# A Minibinder Against Serine Acetyltransferase

The target is a bacterial serine acetyltransferase.

Target sequence: MGLPERLVSKRGSRLARLALMPFNISIPAAVEIGKDFRLVHYGFGTIILPEVTIGDRVRIYHQVTVGRKDAHLTRDQSGFERIVIGDDVVLFPGCKVLGGPGVTTIGNGTMIGANAVLLTSTGENEIWAGNPARLVGHRKDL

Starting binder sequence: GREEFLEIARSGKTNPVEYAHMLKRSGKSEEESLDLFGVFMRPKFKRIREQIGGISDAEISILVAITQEVLLEVQAQ

Computed backbone of the complex, before any changes:
Amino acid sequence: MGLPERLVSKRGSRLARLALMPFNISIPAAVEIGKDFRLVHYGFGTIILPEVTIGDRVRIYHQVTVGRKDAHLTRDQSGFERIVIGDDVVLFPGCKVLGGPGVTTIGNGTMIGANAVLLTSTGENEIWAGNPARLVGHRKDL
Amino acid sequence: GREEFLEIARSGKTNPVEYAHMLKRSGKSEEESLDLFGVFMRPKFKRIREQIGGISDAEISILVAITQEVLLEVQAQ
């Protein structure tokens, strides 16, 4: 486990959040994160909303956005509730996971391809790609 | 040389991980690498203090020490 992941695990600490700033990482204290979380390529430029739950063994690359698709609306106007990222999910470089309305779930073992724009929930062990992202395959190594 | 690394730090063109890899490739000692990395990181935290306030010089030194672990991790690879 590298330094960015250790600082993120301690992000309730003001010093840890400050130490992350030169890396351009925004993962608020409210984000629940499971065990063995990985920030591949140190997670440079990755931004995650507070209303996100991350499971175990998730890998998130650099320049990833986990946000709500109705960001033009205020929270009072939005139907957005939460994004749930399952165990063993991989979010590849530059992908956008944009949730809502309600709860958006990325199923366990699912991979979201580089620069993909995901606008819906997924099943388990799926491979999604494109903008907008579509199901293009299933993981065979699980 | 040392002066080359100081110039790279002042340029603002290099991120902390890139700088750590450059120090590793240079073959410099751990002691000199930690010193140069500290000199590299300190202005970044001073700039953050200018923007958000509330960070003492002692806290900046602690933050620099925390980020020096990036260098140690790169050198252990």
């Amino acid at each position: 486990m590298g330094l960015p992941e250790r600082l993120v695990s301690k992000r309730g600490s003001r010093l840890a959040r400050l130490a992350l700033m030169p890396f351009n990482i925004s993962i608020p204290a409210a984000v629940e994160i499971g065990k063995d979380f990985r920030l591949v390529h140190y997670g440079f430029g990755t931004i995650i909303l507070p209303e996100v739950t991350i499971g175990d063994r998730v890998r998130i690359y650099h320049q990833v956005t986990v946000g709500r698709k109705d960001a033009h609306l205020t929270r009072d106007q939005s139907g957005f509730e939460r994004i749930v990222i399952g165990d063993d999910v991989v979010l590849f470089p530059g992908c956008k996971v944009l949730g809502g309305p309600g709860v958006t779930t990325i199923g366990n073992g699912t991979m979201i391809g580089a620069n993909a724009v995901l606008l819906t929930s997924t099943g388990e062990n799926e491979i999604w790609a494109g903008n907008p992202a579509r199901l293009v395959g299933h993981r065979k190594d699980l | 040389g040392r002066e080359e690394f100081l110039e790279i730090a002042r340029s603002g063109k290099t991120n902390p991980v890139e700088y750590a890899h450059m120090l590793k490739r240079s073959g410099k000692s751990e002691e000199e690498s930690l010193d140069l990395f500290g000199v590299f990181m300190r202005p970044k935290f001073k700039r953050i203090r200018e923007q958000i306030g509330g960070i003492s010089d002692a806290e900046i030194s602690i933050l620099v020490a925390i980020t020096q672990e990036v260098l140690l991790e790169v050198q252990a690879q």

All structures and changes in binding described here come from computation, and none has been measured.

## The aromatic patch and the target's N-terminal end

Binding after Val17Leu/Glu69Thr is predicted to be worse than that of the starting design, which remains the template, the best design so far. In the template, Val17 on binder helix 2 rests against the target's Phe23 and Tyr42, while Glu69 on helix 4 lies against target Leu3 and forms a salt bridge with Arg6. Threonine cannot supply that charge, and leucine needs more room than valine. The candidate cannot be placed reliably on the target, so neither swap can be singled out.

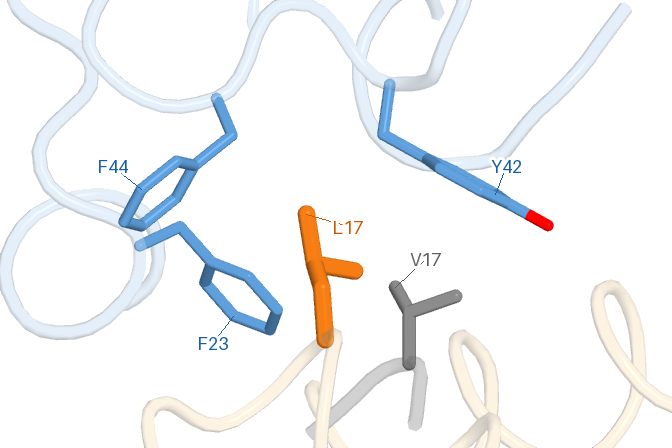
Binder swap Val17Leu near target Phe23, Tyr42 and Phe44, with the old side chain in gray, the new one in orange and target residues in blue. Each close-up shows one of several predicted models, with close polar atoms joined by dashes; the text follows the consensus of the predictions, so the two can differ.

Variant Glu69Gln is predicted to lower affinity and is set aside. Its position on the target is also uncertain. Glutamine keeps nearly the shape of glutamate but lacks its charge, which suggests that the pairing with target Arg6 matters.

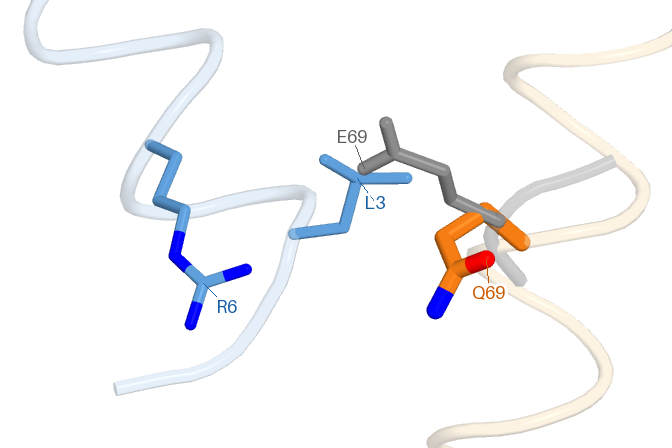
Binder swap Glu69Gln beside target Leu3 and Arg6.

As for Val17Met/Tyr19Phe/Val70Phe, the binder is expected to bind better, and this candidate becomes the template. Met17 lies against target Tyr42 and Phe44, where valine met Phe23 and Tyr42. On helix 4, Phe70 keeps valine's contact with Phe23 and extends to Tyr42, while binder Ile66 gains target Leu3. Position 19 has no lasting contact before or after. A flexible thioether and a phenyl ring plausibly cover the aromatic patch better than two short valines, although the swaps share the credit.

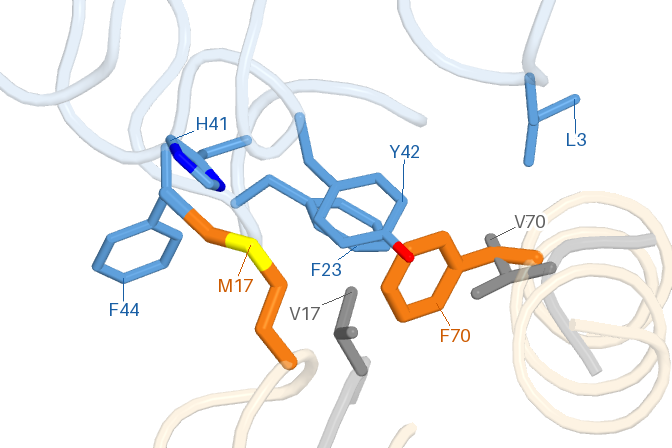
Binder swaps Val70Phe and Val17Met with target Leu3, Phe23, His41, Tyr42 and Phe44.

## The binder's first loop and the contacts at Pro22 and Leu3

With Gly12Ala, computed binding is on par with that of the template, which stays. Neither residue at this loop position holds a steady contact with the target. Elsewhere, binder Lys44 loses its contact with target Pro22, at no evident cost.

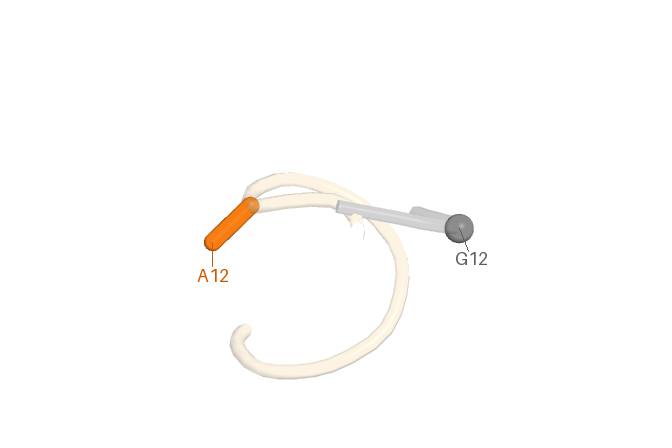
Binder swap Gly12Ala, with the old binder laid onto the new pose and no target residue near enough to draw.

Variant Lys44Met/Gln77Lys is modelled as affinity-preserving and is not carried forward. Met44 on helix 3 rests on target Pro22 as lysine did, so the contact probably needs only a nonpolar stretch of side chain. At the binder's C-terminus, Lys77 retains glutamine's hydrogen bond to target Tyr42. Binder Ile66 loses target Leu3 and Leu7, and binder Thr67 loses Phe23, without a clear net effect.

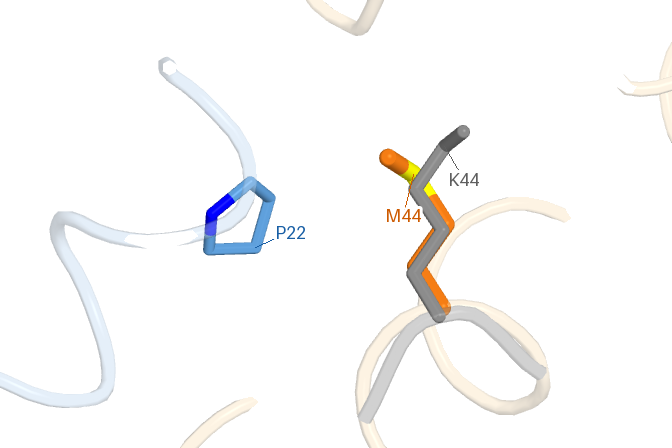
Binder swap Lys44Met beside target Pro22.

Glu73Ala leaves the binder with far worse predicted binding, and the template is kept. Glu73 on helix 4 fits against target Gly2 and Leu3, hydrogen-bonds to the Leu3 backbone and forms a salt bridge with Arg6. Alanine gives up all of this and only grazes target Tyr42, while binder Ile66 also loses Leu3. A carboxylate is well suited to a backbone amide with an arginine close by, and this single swap points to Glu73 as an anchor.

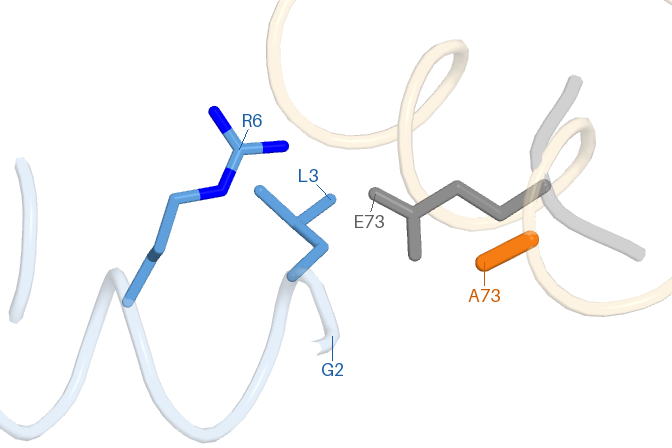
Binder swap Glu73Ala with target Gly2, Leu3 and Arg6.

## Around the target's Phe44 and away from the interface

Binding after Asn15Phe is predicted to be better than that of the template, and the swap is carried forward. In the loop before binder helix 2, Asn15 lay against target Phe44. The new ring makes only a glancing contact with target Asn24, and binder Lys44 loses Pro22. A nonpolar side chain may suit the edge of an aromatic patch, but these contacts do not explain the gain.

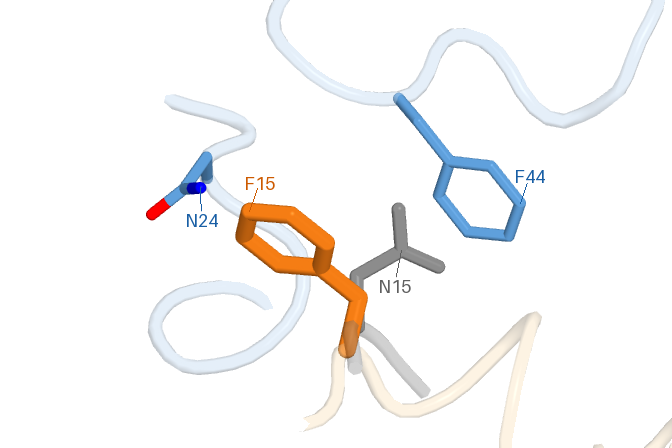
Binder swap Asn15Phe near target Asn24 and Phe44.

Variant Gly12Ala/Thr14Ser is computed to be affinity-lowering and is dropped. Neither loop position engages the target steadily, before or after. Any effect presumably passes through the shape of the loop that carries binder Phe15.

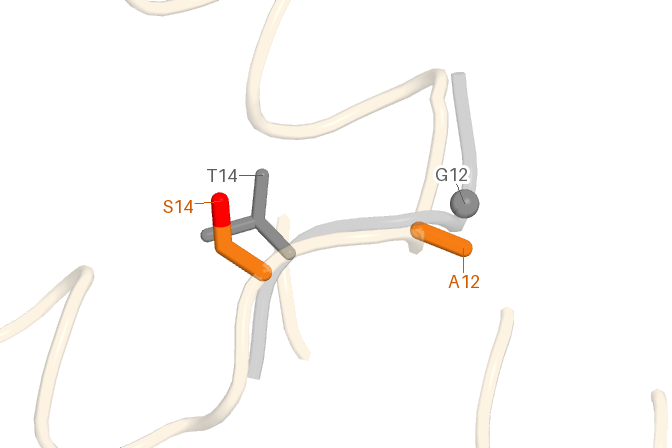
Binder swaps Gly12Ala and Thr14Ser, with no target residue close enough to show.

For Met17Val/Gln75Leu, the prediction is weaker binding, so the template stands. Met17 spans target Tyr42 and Phe44, whereas the shorter valine keeps only Phe44. Position 75 on helix 4 has no stable contact as glutamine or leucine. Lost coverage of the aromatic patch is a reasonable explanation, though the second swap may contribute.

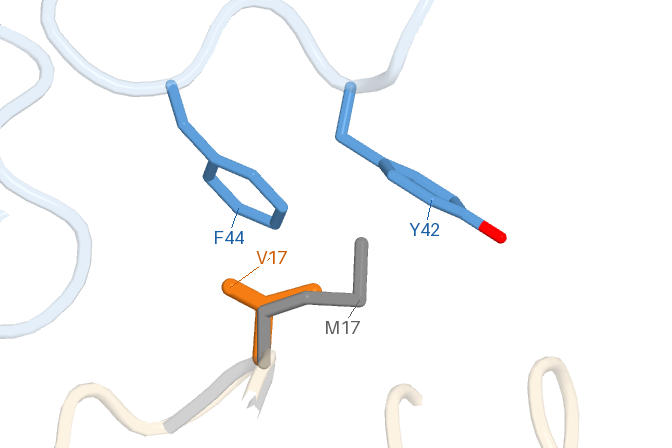
Binder swap Met17Val beside target Tyr42 and Phe44.

Binding after Gly12Ala/Lys28Phe/Glu30Arg is expected to be worse than the template's, and the candidate is set aside. Positions 12 and 28 lie in binder loops and position 30 in helix 3, and none holds on to the target in either form. The swaps stiffen a loop, trade a charge for a greasy ring and reverse another charge, but the contacts offer no explanation.

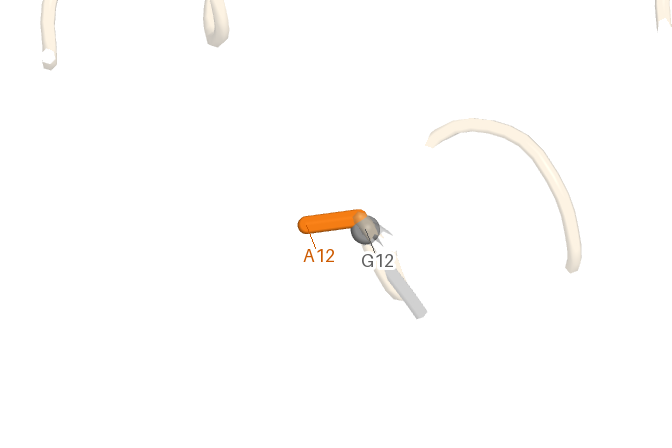
Binder swap Gly12Ala, without any target residue in drawing range.

## The middle of helix 4 and the binder's periphery

Variant Ile66Trp/Thr67Tyr is predicted to lower affinity sharply and is discarded. In the template, Ile66 nestles against target Leu3 and Leu7, and Thr67 against Phe23. With both replaced by large rings, the model finds no dependable binding arrangement. Helix 4 probably sits too close to the target here to take so much added bulk.

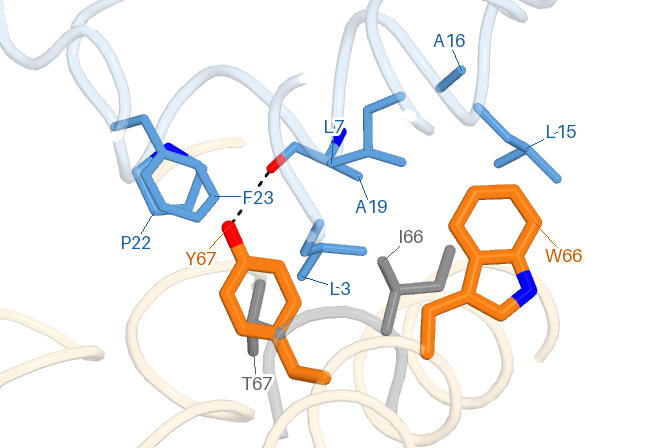
Binder swaps Ile66Trp and Thr67Tyr facing target Leu3, Leu7, Leu15, Ala16, Ala19, Pro22 and Phe23.

As for Gly12Ala alone on the present template, modelled binding ends up worse, and glycine stays. Position 12 again makes no steady contact, though binder Ile66 loses target Leu3. The same swap was about neutral before Phe15 arrived. The loop may now depend more on glycine's backbone freedom, but that is only an inference.

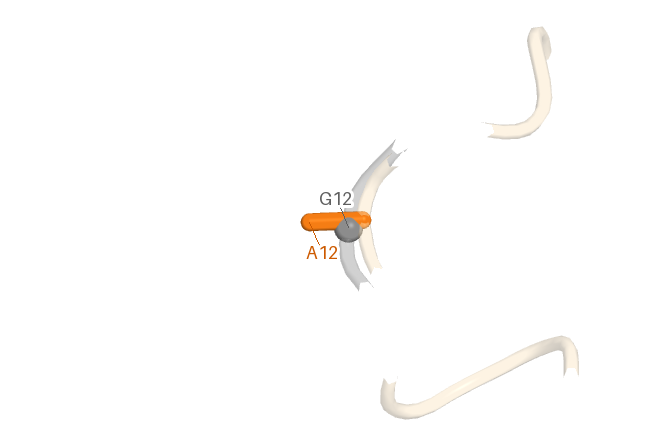
Binder swap Gly12Ala, too far from the target for any of its residues to be drawn.

Predicted binding after His21Glu/Pro43Ala is better than that of the template, and this candidate takes its place. Neither position 21 on helix 2 nor position 43 on helix 3 contacts the target steadily, yet the interface shifts. Binder Ile52 gains target Met21, and binder Glu59 gains a salt bridge with Arg14. Meanwhile, binder Gly53 loses its backbone hydrogen bond to Arg14, and Ile66 loses target Leu3 and Leu7. Removing a proline may let helix 3 settle more regularly, although the two swaps are not tested apart.

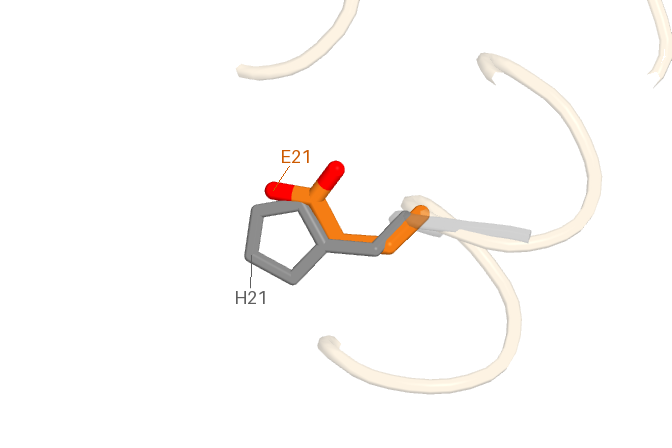
Binder swap His21Glu, with no target residue near enough to show.

## The target helix from Arg14 to Phe23

Variant Gly54Asn is computed to preserve affinity, and the template keeps its glycine. In the loop between binder helices 3 and 4, both residues hydrogen-bond to target Arg14 through the backbone. Such a bond needs no particular side chain, and asparagine can adopt many of glycine's turn conformations, which may explain the tolerance.

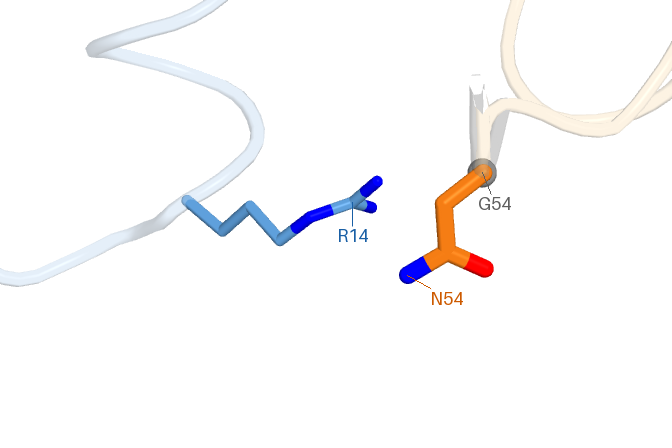
Binder swap Gly54Asn beside target Arg14.

With Met17Ile/Phe45Trp, the binder is expected to bind far worse, and neither swap is kept. Ile17 retains target Phe44 but loses Tyr42. On helix 3, Trp45 keeps phenylalanine's contacts with target Ala19 and Pro22 and adds Leu18. However, binder Phe15, which in this template lies against target Phe23 and Phe44, loses both, and binder Glu59 loses Leu15. The larger indole may wedge the surfaces apart, or the branched isoleucine may fit the aromatic patch poorly.

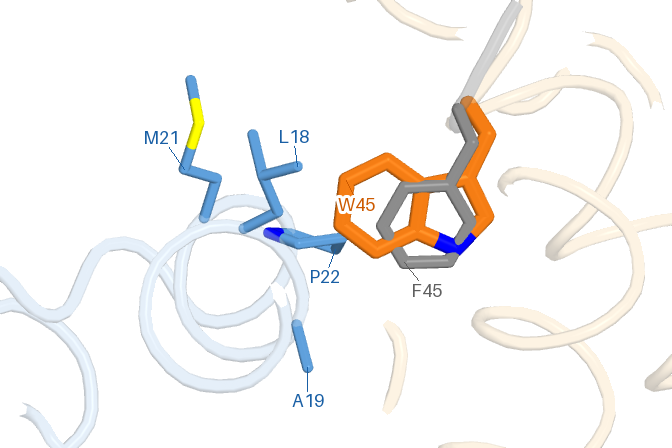
Binder swap Phe45Trp with target Leu18, Ala19, Met21 and Pro22.

Binding after Met17Phe/Ile55Glu/Thr67Phe is predicted to be far worse than that of the template, which is retained. No trustworthy placement emerges, so the reasoning rests on the old contacts. Phe17 stiffens the side chain that spanned target Tyr42 and Phe44. Glu55 puts a charge where the loop's isoleucine met target Leu18, and Phe67 adds a ring where threonine just skimmed target Leu3, Ala19 and Phe23. Any of these could disrupt the fit.

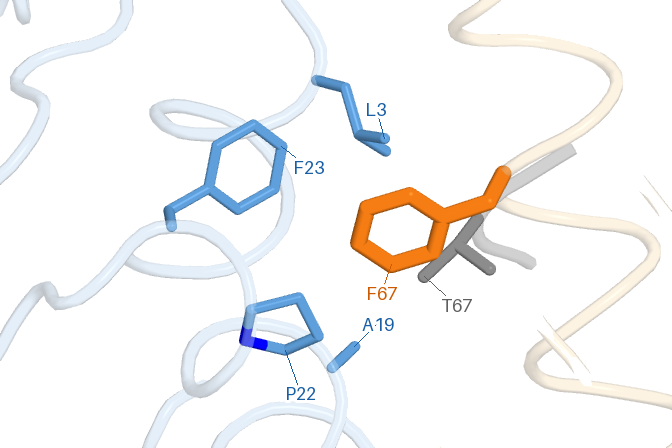
Binder swap Thr67Phe facing target Leu3, Ala19, Pro22 and Phe23.

## Arg6 and the rim of the aromatic patch

Variant Glu69Met/Glu73Arg is modelled as strongly affinity-lowering and is dropped. Both glutamates formed salt bridges with target Arg6, and Glu73 also held the Leu3 backbone. Methionine removes one negative charge, and arginine turns the other positive. The candidate has no reliable position on the target, in keeping with the earlier losses on replacing either acid.

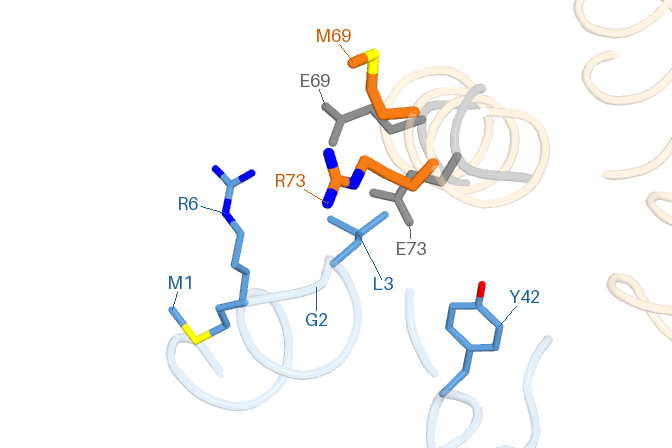
Binder swaps Glu73Arg and Glu69Met with target Met1, Gly2, Leu3, Arg6 and Tyr42.

As for Phe15Asn/Glu30Arg, predicted binding ends up far worse, and the template is unchanged. Phe15 covers target Phe23 and Phe44, while asparagine keeps only Phe44, and binder Glu59 loses target Leu15. Position 30 has no lasting contact with either charge. The result agrees with the earlier gain from Phe15, though Arg30 may account for part of the drop.

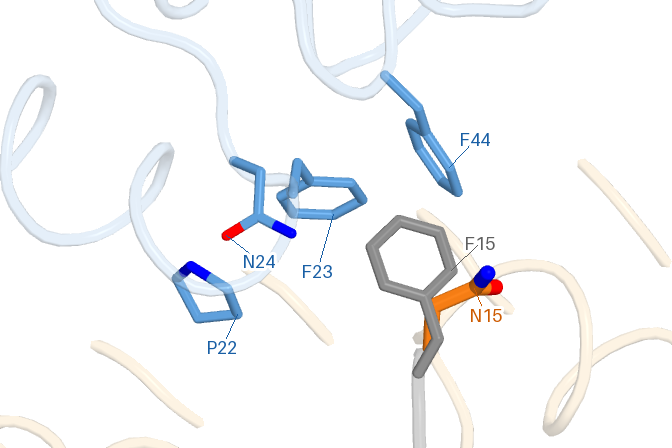
Binder swap Phe15Asn near target Pro22, Phe23, Asn24 and Phe44.

Binding after Phe15Asn/Met17Val is computed to be worse than that of the template, which again stays. Asn15 keeps target Phe44 but not Phe23, and binder Phe70 and Glu59 lose target Phe44 and Leu15, respectively. Val17 reaches both Tyr42 and Phe44 this time, so methionine's apparent advantage cannot rest simply on touching Tyr42. The larger nonpolar side chains probably fill the patch more completely.

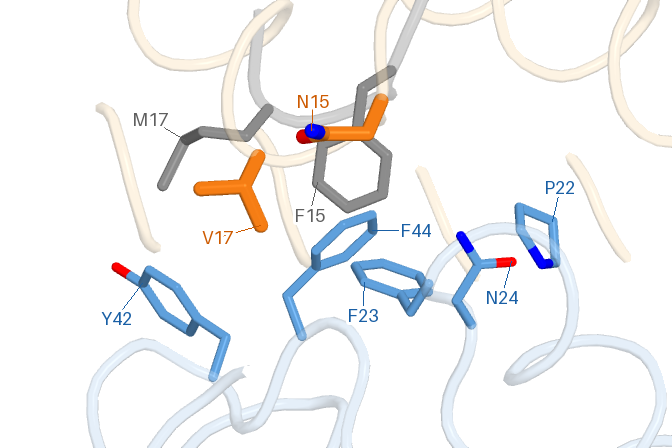
Binder swaps Phe15Asn and Met17Val with target Pro22, Phe23, Asn24, Tyr42 and Phe44.

## The interface as a whole

The best design carries Asn15Phe, Val17Met, Tyr19Phe, His21Glu, Pro43Ala and Val70Phe. It is predicted to bind far better than the starting design, and its interface is modelled with confidence.

Final binder sequence: GREEFLEIARSGKTFPMEFAEMLKRSGKSEEESLDLFGVFMRAKFKRIREQIGGISDAEISILVAITQEFLLEVQAQ

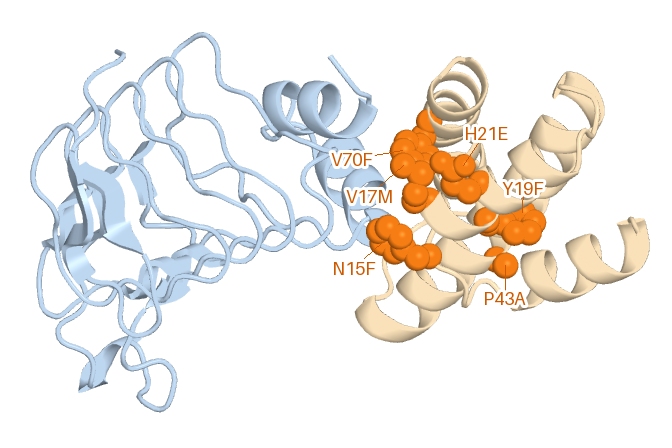
The whole final complex, with the target in pale blue, the binder in pale orange and the side chains that differ from the start as orange spheres.

The predictions favor broad nonpolar coverage of the target's Phe23, Tyr42 and Phe44, supplied by binder Phe15, Met17 and Phe70. Of these, only Phe15 is supported by a swap made alone. At the target's N-terminal end they favor two acids, binder Glu69 and Glu73, both paired with Arg6, with Glu73 also bonded to the Leu3 backbone.

Along the target surface from Leu15 to Pro22, the favored design keeps hydrophobic side chains at binder Met41, Phe45, Ile48, Ile52, Ile55 and Leu63, though most are never varied. Target Arg14 is met by binder Glu59 and the backbone at position 54. Binder positions 44, 54 and 77 appear to tolerate the alternatives tried.

The predictions argue most directly against removing the charge at binder position 69 or 73, and against alanine at position 12 once Phe15 is present. On the less certain evidence of combined swaps, they also disfavor large rings at positions 66 and 67, tryptophan at 45, a charge at 55 and a return to smaller side chains at 15 and 17.